# Side-chain swaps in a minibinder for methionine–tRNA ligase

The starting design is a 78-residue helical minibinder that lies against its target mainly through helix 1, with some help from helix 3. The target is methionine–tRNA ligase from the Microgenomates group, possibly just one domain of it.

Target: MKDSVSFDDFSKIDFRVGKVVKAENIEGADTLMRLTVDFGSLGERVILSGIKKWYKPKDLKGGSFIFVFNLEPKKMLGEESQGMIMAAEDDASENCVLLIPDKPIAPGTKVH

Starting binder: GILSEEEAKAALEKIKMYLIDKAFRNWGNPTRKEKEETRRIVHKYQRELRKIKREHPQFAEEIDELLKGAEEVLKLVQ

A model of the two together, with the target as the first chain:
Amino acid sequence: MKDSVSFDDFSKIDFRVGKVVKAENIEGADTLMRLTVDFGSLGERVILSGIKKWYKPKDLKGGSFIFVFNLEPKKMLGEESQGMIMAAEDDASENCVLLIPDKPIAPGTKVH
Amino acid sequence: GILSEEEAKAALEKIKMYLIDKAFRNWGNPTRKEKEETRRIVHKYQRELRKIKREHPQFAEEIDELLKGAEEVLKLVQ
């Protein structure tokens, strides 16, 4: 179990609803899917996620999910990812599920 | 044996894609076995990269970048 965090530390994280407008497997990568995510007025982003074991691109395209929006961009070996999709994964990694809004809501909407 | 230039390029691409795959993975709650397997494979690839660099020095810059990427992955799975 992780240590407690202050509300100020928690408040630094910018969670947003994002709509996946394109999803594709990355050739040669065992776990990665490339997501093009619409955040409304905040624009589109490319986000890489290691969910290929549990999801296919068709499962994500057109859906809305919860993202960390202000994660420091990661660049490595010519690839870049500008955020992180939120998921719940059990300890055995047998189940990994993405988090969705329970009702329709606009891309880019803040989550808290 | 010594890899041809074409075989060396293919090996570099395979290693690159493996490192990208692990570097951008959300590690969440990885098992000890998953971390150990990744470390083992990365160490194996580091040895292979150094061998290819000796045999094909024209790829030295790309290989140095891959070696840096390998160290980044090792930090993630400590």

On helix 1, Asp21 hydrogen-bonds to the target's Asp30–Leu32 loop, and Phe24 sits among target side chains including Leu32, Leu48 and Met76. Both helices touch the target's Met76 and Leu77.

All structures and binding effects here are model predictions, not experimental findings. Each design is compared with the parent sequence, meaning the best one so far. Swaps are always in the binder.

## M17V, G28E, T31S

Binder Met17 rests on target Gly28. Binder Gly28 has no steady partner, and binder Thr31 grazes target Asp91. Predicted affinity goes up, and all three swaps carry forward. Val17 adds target Ala29, Glu28 forms a salt bridge with target Lys2, and Ser31 makes no lasting contact. Either new interaction could explain the gain.

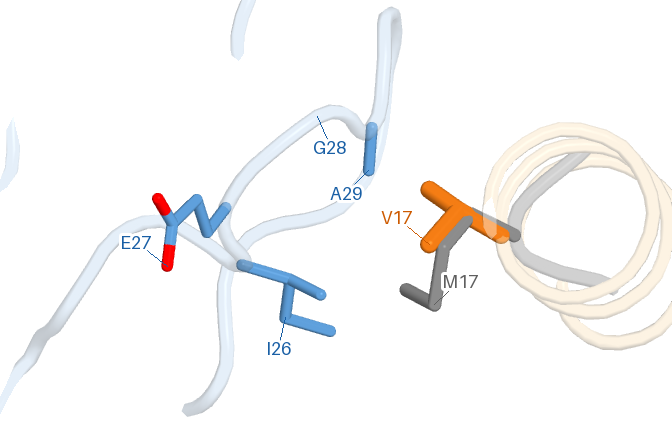
M17V near target Gly28 and Ala29, with the old side chain gray, the new one orange and target residues blue. Throughout, dashed lines are the polar contacts of just the one model drawn; a bond that most other predictions lack is treated as absent in the text.

## I20L, K22Q, L66G

Ile20 lies against target Leu77 and Glu79, Lys22 brushes target Thr31, and Leu66 leans on target Leu77. These swaps are predicted to weaken binding and are dropped. Leu20 reaches more target residues, but Gln22 is disengaged, Gly66 hardly meets Leu77, and binder Phe24 loses some packing. Glycine may also destabilize helix 3.

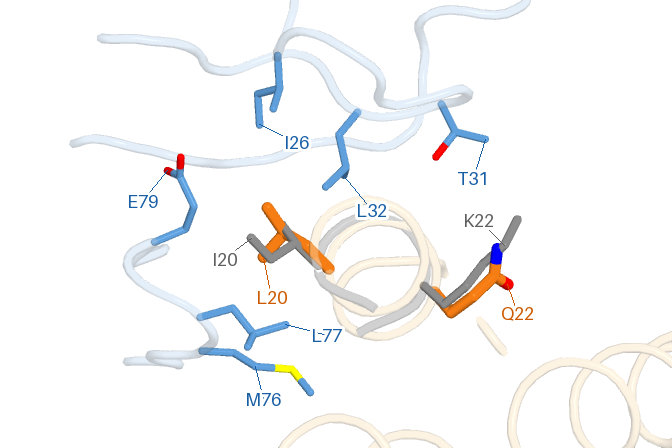
I20L and K22Q with target Thr31, Leu32, Met76 and Leu77.

## D21L, F24V, V73M

Asp21 bonds to the target loop, Phe24 fills its pocket, and Val73 skims target Met76. This binder is expected to bind far more weakly than the parent sequence, which stays. No reliable pose emerges. Leucine's side chain cannot hydrogen-bond and valine is much smaller than phenylalanine, so either could be responsible.

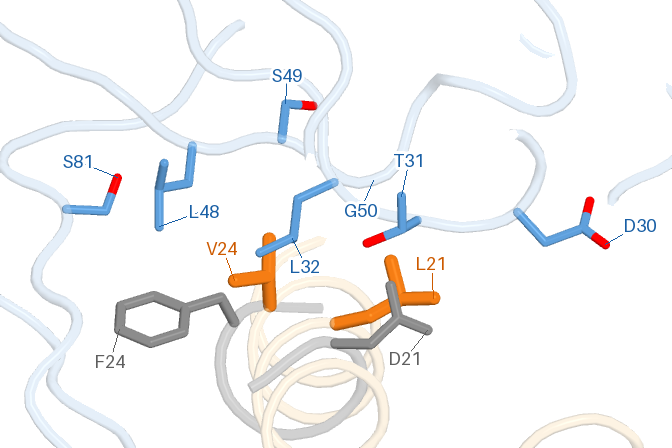
F24V and D21L with target Asp30, Thr31, Leu32 and Leu48.

## K16Y, A23E, F24Y

Lys16 touches target Leu77. Ala23 meets target Met76 and makes a backbone hydrogen bond to target Lys74, next to the Phe24 pocket. Predicted affinity falls sharply, so none is kept. Again the model cannot place the binder confidently. A buried hydroxyl at 24 might be costly, but it isn't tested alone.

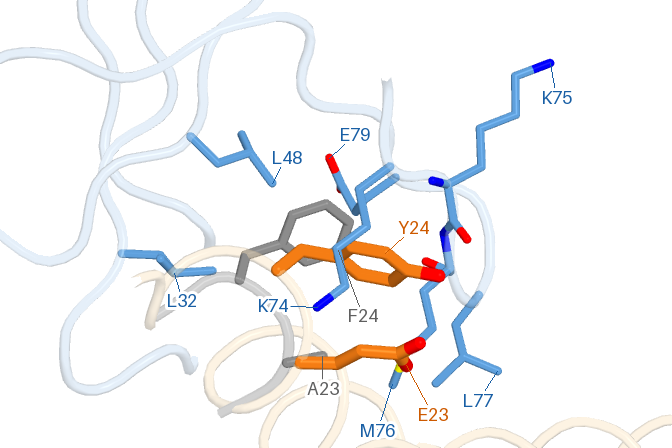
F24Y and A23E laid onto the earlier pose, near target Leu32, Leu48, Lys74 and Met76.

## A23Y, E28P, L66F

Ala23 contacts target Lys74 and Met76, Glu28 pairs with target Lys2, and Leu66 sits on target Leu77. The swaps strengthen modelled binding and join the parent sequence. Tyr23 packs against Lys74 and Met76 without the backbone bond, Phe66 stays on Leu77, and Pro28 gives up the salt bridge. The larger rings plausibly bury more nonpolar surface.

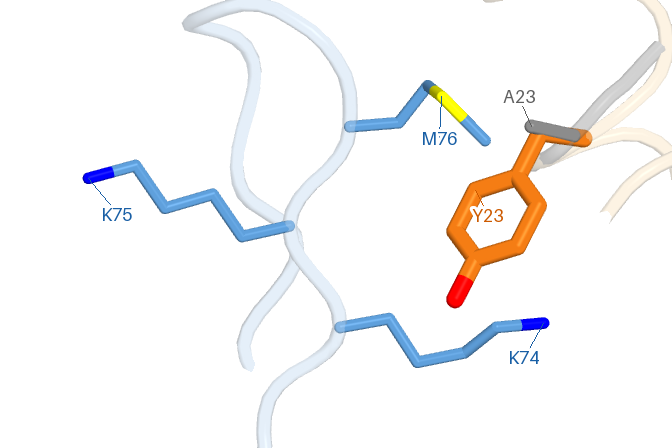
A23Y beside target Lys74, Lys75 and Met76.

## L19Q, R25E, F66A

Leu19 and Phe66 both cover target Leu77, while Arg25 lightly touches target Thr31, Leu32, Glu89 and Ser93. This design is predicted to bind much more weakly and is discarded. Gln19 and Ala66 only graze Leu77, probably leaving it underpacked. Glu25 may also be repelled by Glu89.

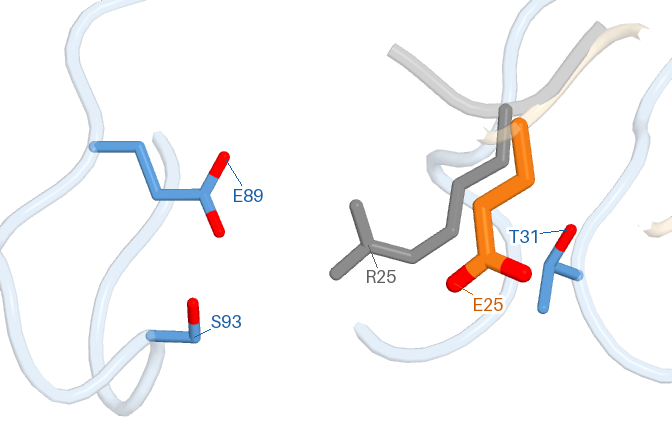
R25E near target Thr31, Glu89 and Ser93.

## Y23A

Tyr23 lies across target Lys74 and Met76. Computed affinity goes down, so tyrosine stays. Alanine restores the backbone bond to Lys74 and still touches Met76. This isolated swap suggests that the ring's packing is worth more than that bond.

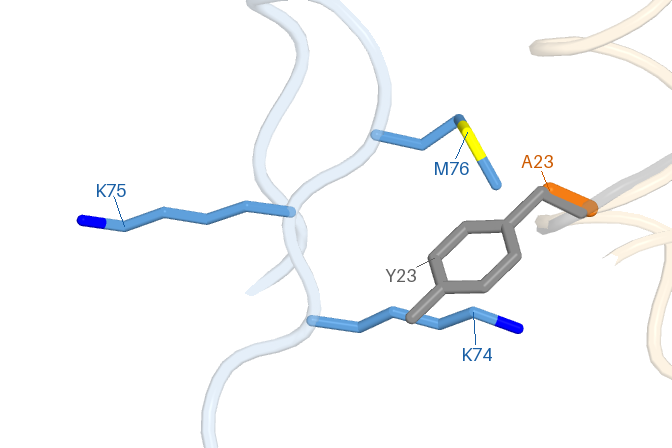
Y23A beside target Lys74 and Met76.

## V17S, K22L, N29D

Val17 covers target Gly28 and Ala29. Lys22 and Asn29 just reach target Thr31 and Asp91, respectively. The set weakens predicted binding and is left behind. Ser17 loses Ala29, Leu22 finds no partner, and Asp29 only brushes target Lys2. Reduced packing at 17 is one possible cause.

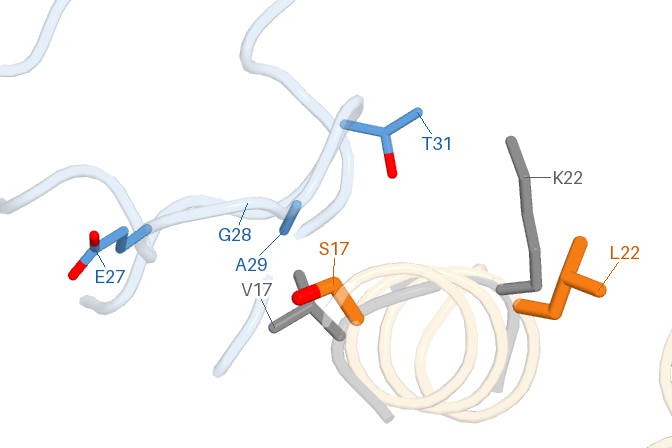
V17S and K22L with target Gly28, Ala29 and Thr31.

## F24A, N26L, E65D

Phe24 spans target Leu32, Leu48, Lys74–Met76 and Glu79–Ser81. Asn26 and Glu65 make glancing contact with target Met84 and Leu77, respectively. This binder is modelled as far weaker than the parent sequence, which is retained. Ala24 reaches only Leu32. The other swaps alter marginal contacts, so the emptied pocket is the likeliest cause.

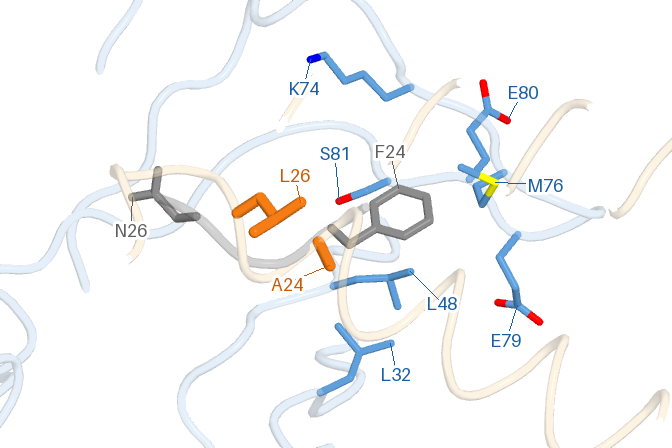
F24A and N26L with target Leu32, Leu48, Lys74 and Met76.

## R25Y, P28E, G69A

Arg25 sits loosely near target Thr31, Pro28 near target Glu89, and Gly69 near target Met76. Predicted affinity rises, and all three carry forward. Tyr25 settles on Thr31, Glu28 regains target Lys2, and Ala69 packs against Met76 and Leu77. Binder Val73 now rests on Met76, and Tyr23 forms the backbone bond to target Lys74. The credit can't be divided among the swaps.

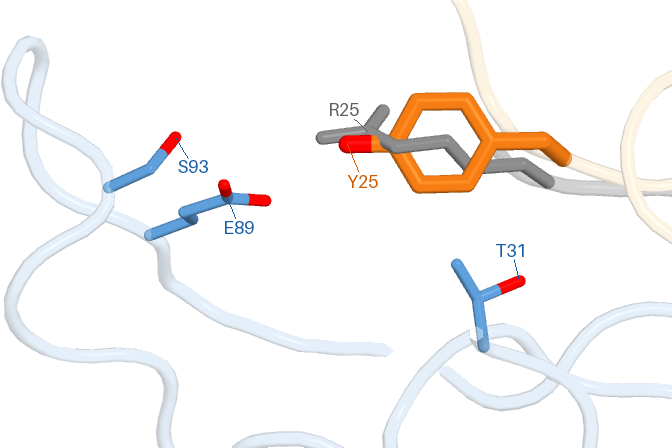
R25Y near target Thr31, Glu89 and Ser93.

## N26Y

Asn26 has no steady target contact in the parent sequence. N26Y is predicted to strengthen binding and is kept. Tyr26 has no steady contact either, so the effect is probably indirect. Binder Trp27 gains target Leu71 and Lys74, and Ile20 gains target Met76, while Tyr23 releases Lys74 and Phe24 releases target Glu80.

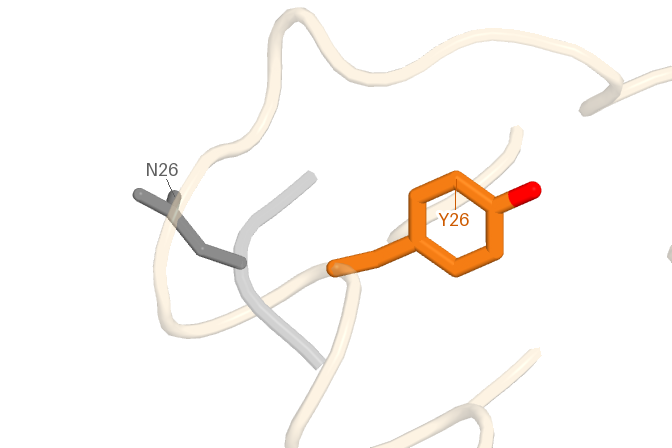
N26Y, with no target residue close enough to draw.

## D21K, R32L, E65M

Asp21 bonds to the backbone of target Asp30, Thr31 and Leu32, despite sharing Asp30's charge. Arg32 forms a salt bridge with target Glu89, and Glu65 lies on target Leu77. This design is expected to bind much more weakly and is set aside. Lys21 pairs with Asp30 but loses the loop hydrogen bonds, binder Leu32 lets go, and Met65 only skims Leu77. The new charge pair apparently cannot cover those losses.

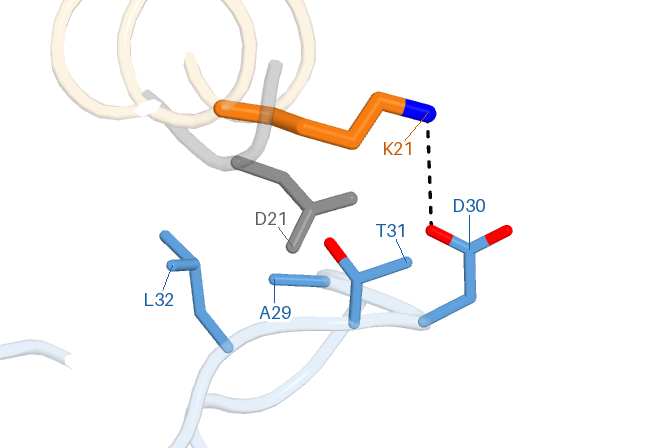
D21K against target Ala29, Asp30, Thr31 and Leu32.

## F66Y

Phe66 rests on target Leu77. Computed affinity is about flat, and phenylalanine remains. Tyr66 makes the same contact, suggesting that the hydroxyl adds little.

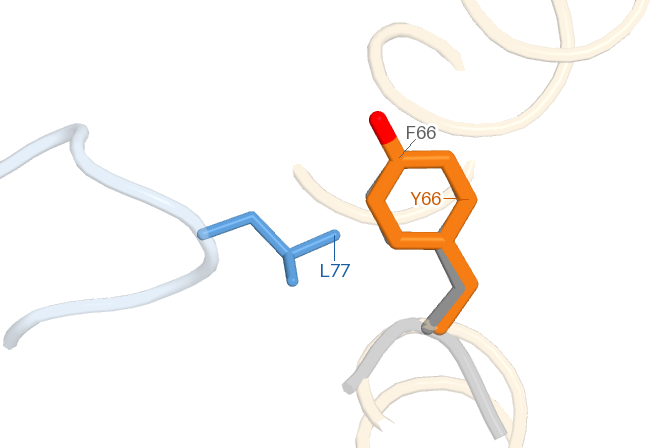
F66Y beside target Leu77.

## D21N

Asp21 holds the target's Asp30–Leu32 backbone and the Thr31 side chain. D21N greatly weakens predicted binding, so aspartate stays. Asn21 keeps its bonds to Thr31 but loses those to Asp30 and Leu32, and binder Glu28 loses its hold on target Ser49. A carboxylate can accept backbone NH bonds through both oxygens, which seems to outweigh any repulsion from Asp30.

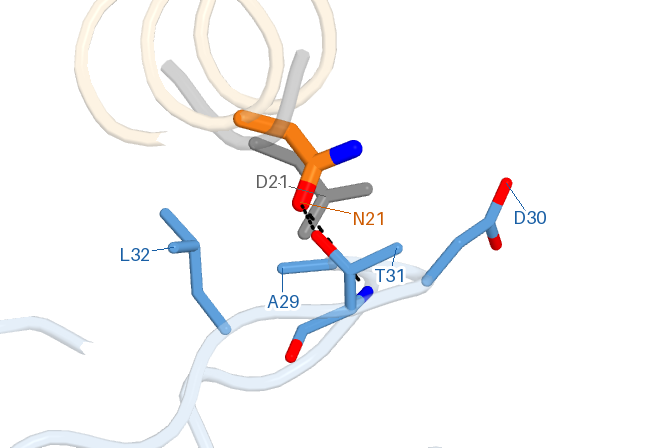
D21N against target Asp30, Thr31 and Leu32.

## D21N, F24L, A69Q

Asp21 grips the loop, Phe24 occupies its pocket, and Ala69 meets target Met76 and Leu77. This binder is predicted to bind far more weakly, and the parent sequence stands. The pose shifts: Asn21 misses target Asp30, Leu24 loses target Leu32 and Ser81, and binder Trp27 loses its packing. Gln69 keeps both partners. D21N was very costly alone, so the other swaps can't be judged separately.

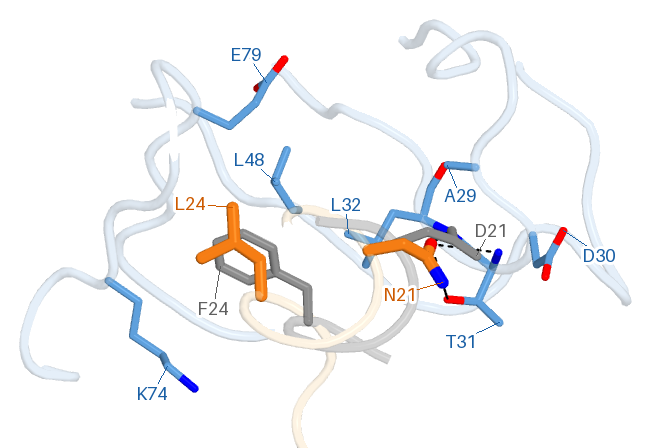
F24L and D21N with target Asp30, Thr31, Leu32 and Leu48.

## V17F, Y25W, E28D

Val17 covers target Gly28 and Ala29, and Tyr25 touches target Thr31 and Gly50. Glu28 now hydrogen-bonds to target Ser49 and the Gly50 backbone. Modelled affinity drops, and none is kept. Phe17 adds target Ile26, but Trp25 disengages and Asp28 pairs with target Lys2 instead. Aspartate may be too short to reach Ser49. Binder Trp27 and Arg32 also lose packing.

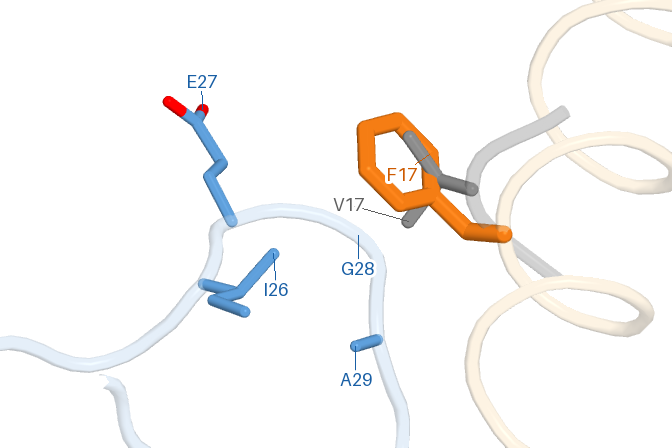
V17F near target Ile26, Gly28 and Ala29.

## L19F, F66L, A69G

All three old residues contact target Leu77, and Ala69 also meets target Met76. The swaps leave predicted binding essentially unchanged and aren't adopted. Phe19 and Leu66 still cover Leu77, while Gly69 makes only faint contact. This patch seems to accept different large hydrophobic residues, though gains and losses could be cancelling.

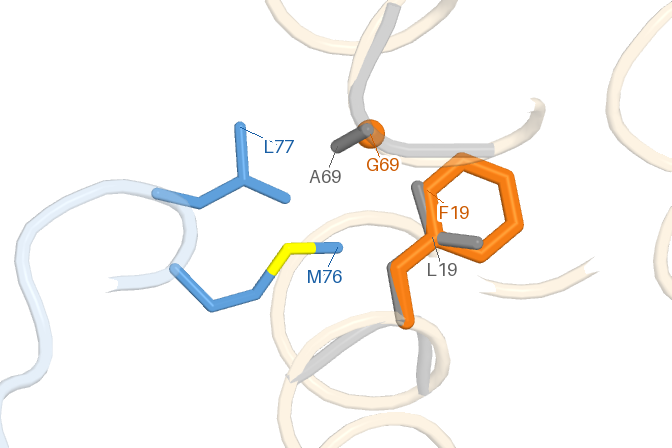
L19F and A69G beside target Met76 and Leu77.

## V17R

Val17 sits on target Gly28 and Ala29. This design is expected to bind about as strongly as the parent sequence, so valine stays. Arg17 keeps Gly28 and trades Ala29 for a salt bridge with target Glu79, apparently an even exchange.

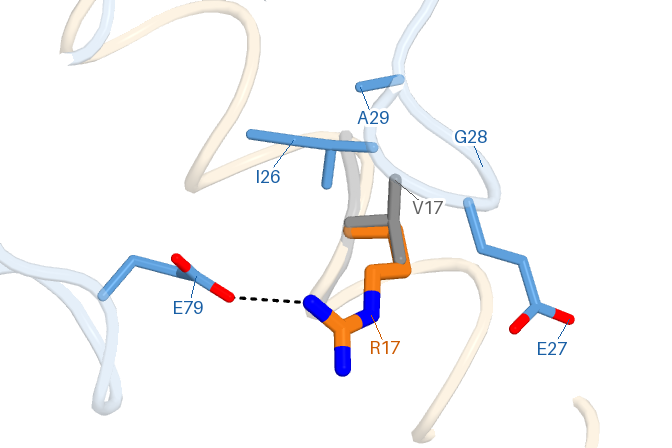
V17R near target Gly28, Ala29 and Glu79.

## The best design overall

The N26Y design finishes on top, with a confidently modelled interface and much stronger predicted binding than the start. It carries M17V, A23Y, R25Y, N26Y, G28E, T31S, L66F and G69A.

Final binder: GILSEEEAKAALEKIKVYLIDKYFYYWENPSRKEKEETRRIVHKYQRELRKIKREHPQFAEEIDEFLKAAEEVLKLVQ

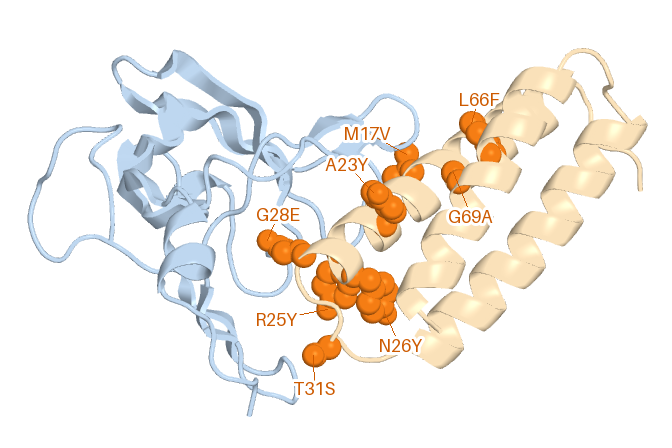
The final complex, with the target pale blue, the binder pale orange and side chains that differ from the start as orange spheres.

## What this target wants

The predictions favor aspartate at binder position 21, bonded to the target's Asp30–Leu32 backbone, and phenylalanine at 24, filling the pocket by target Leu32, Leu48 and Met76. Even asparagine is a poor substitute at 21. Every design replacing Phe24 fares far worse, though each includes other swaps.

Around that core, they favor hydrophobic cover for target Met76 and Leu77: Ile20, Tyr23 and large nonpolar or aromatic side chains at 19 and 66. Tyr26 appears to help indirectly, with binder Trp27 packing against target Leu71, Lys74 and Met84. Tyr25, Glu28 and Arg32 extend the interface toward target Thr31, Ser49 and Glu89, though none is tested alone. Position 17 accepts valine or arginine.

The predictions argue against shrinking Phe24 or Tyr23, leaving target Leu77 uncovered, and giving up Asp21's hydrogen bonds for a seemingly better charge match with target Asp30.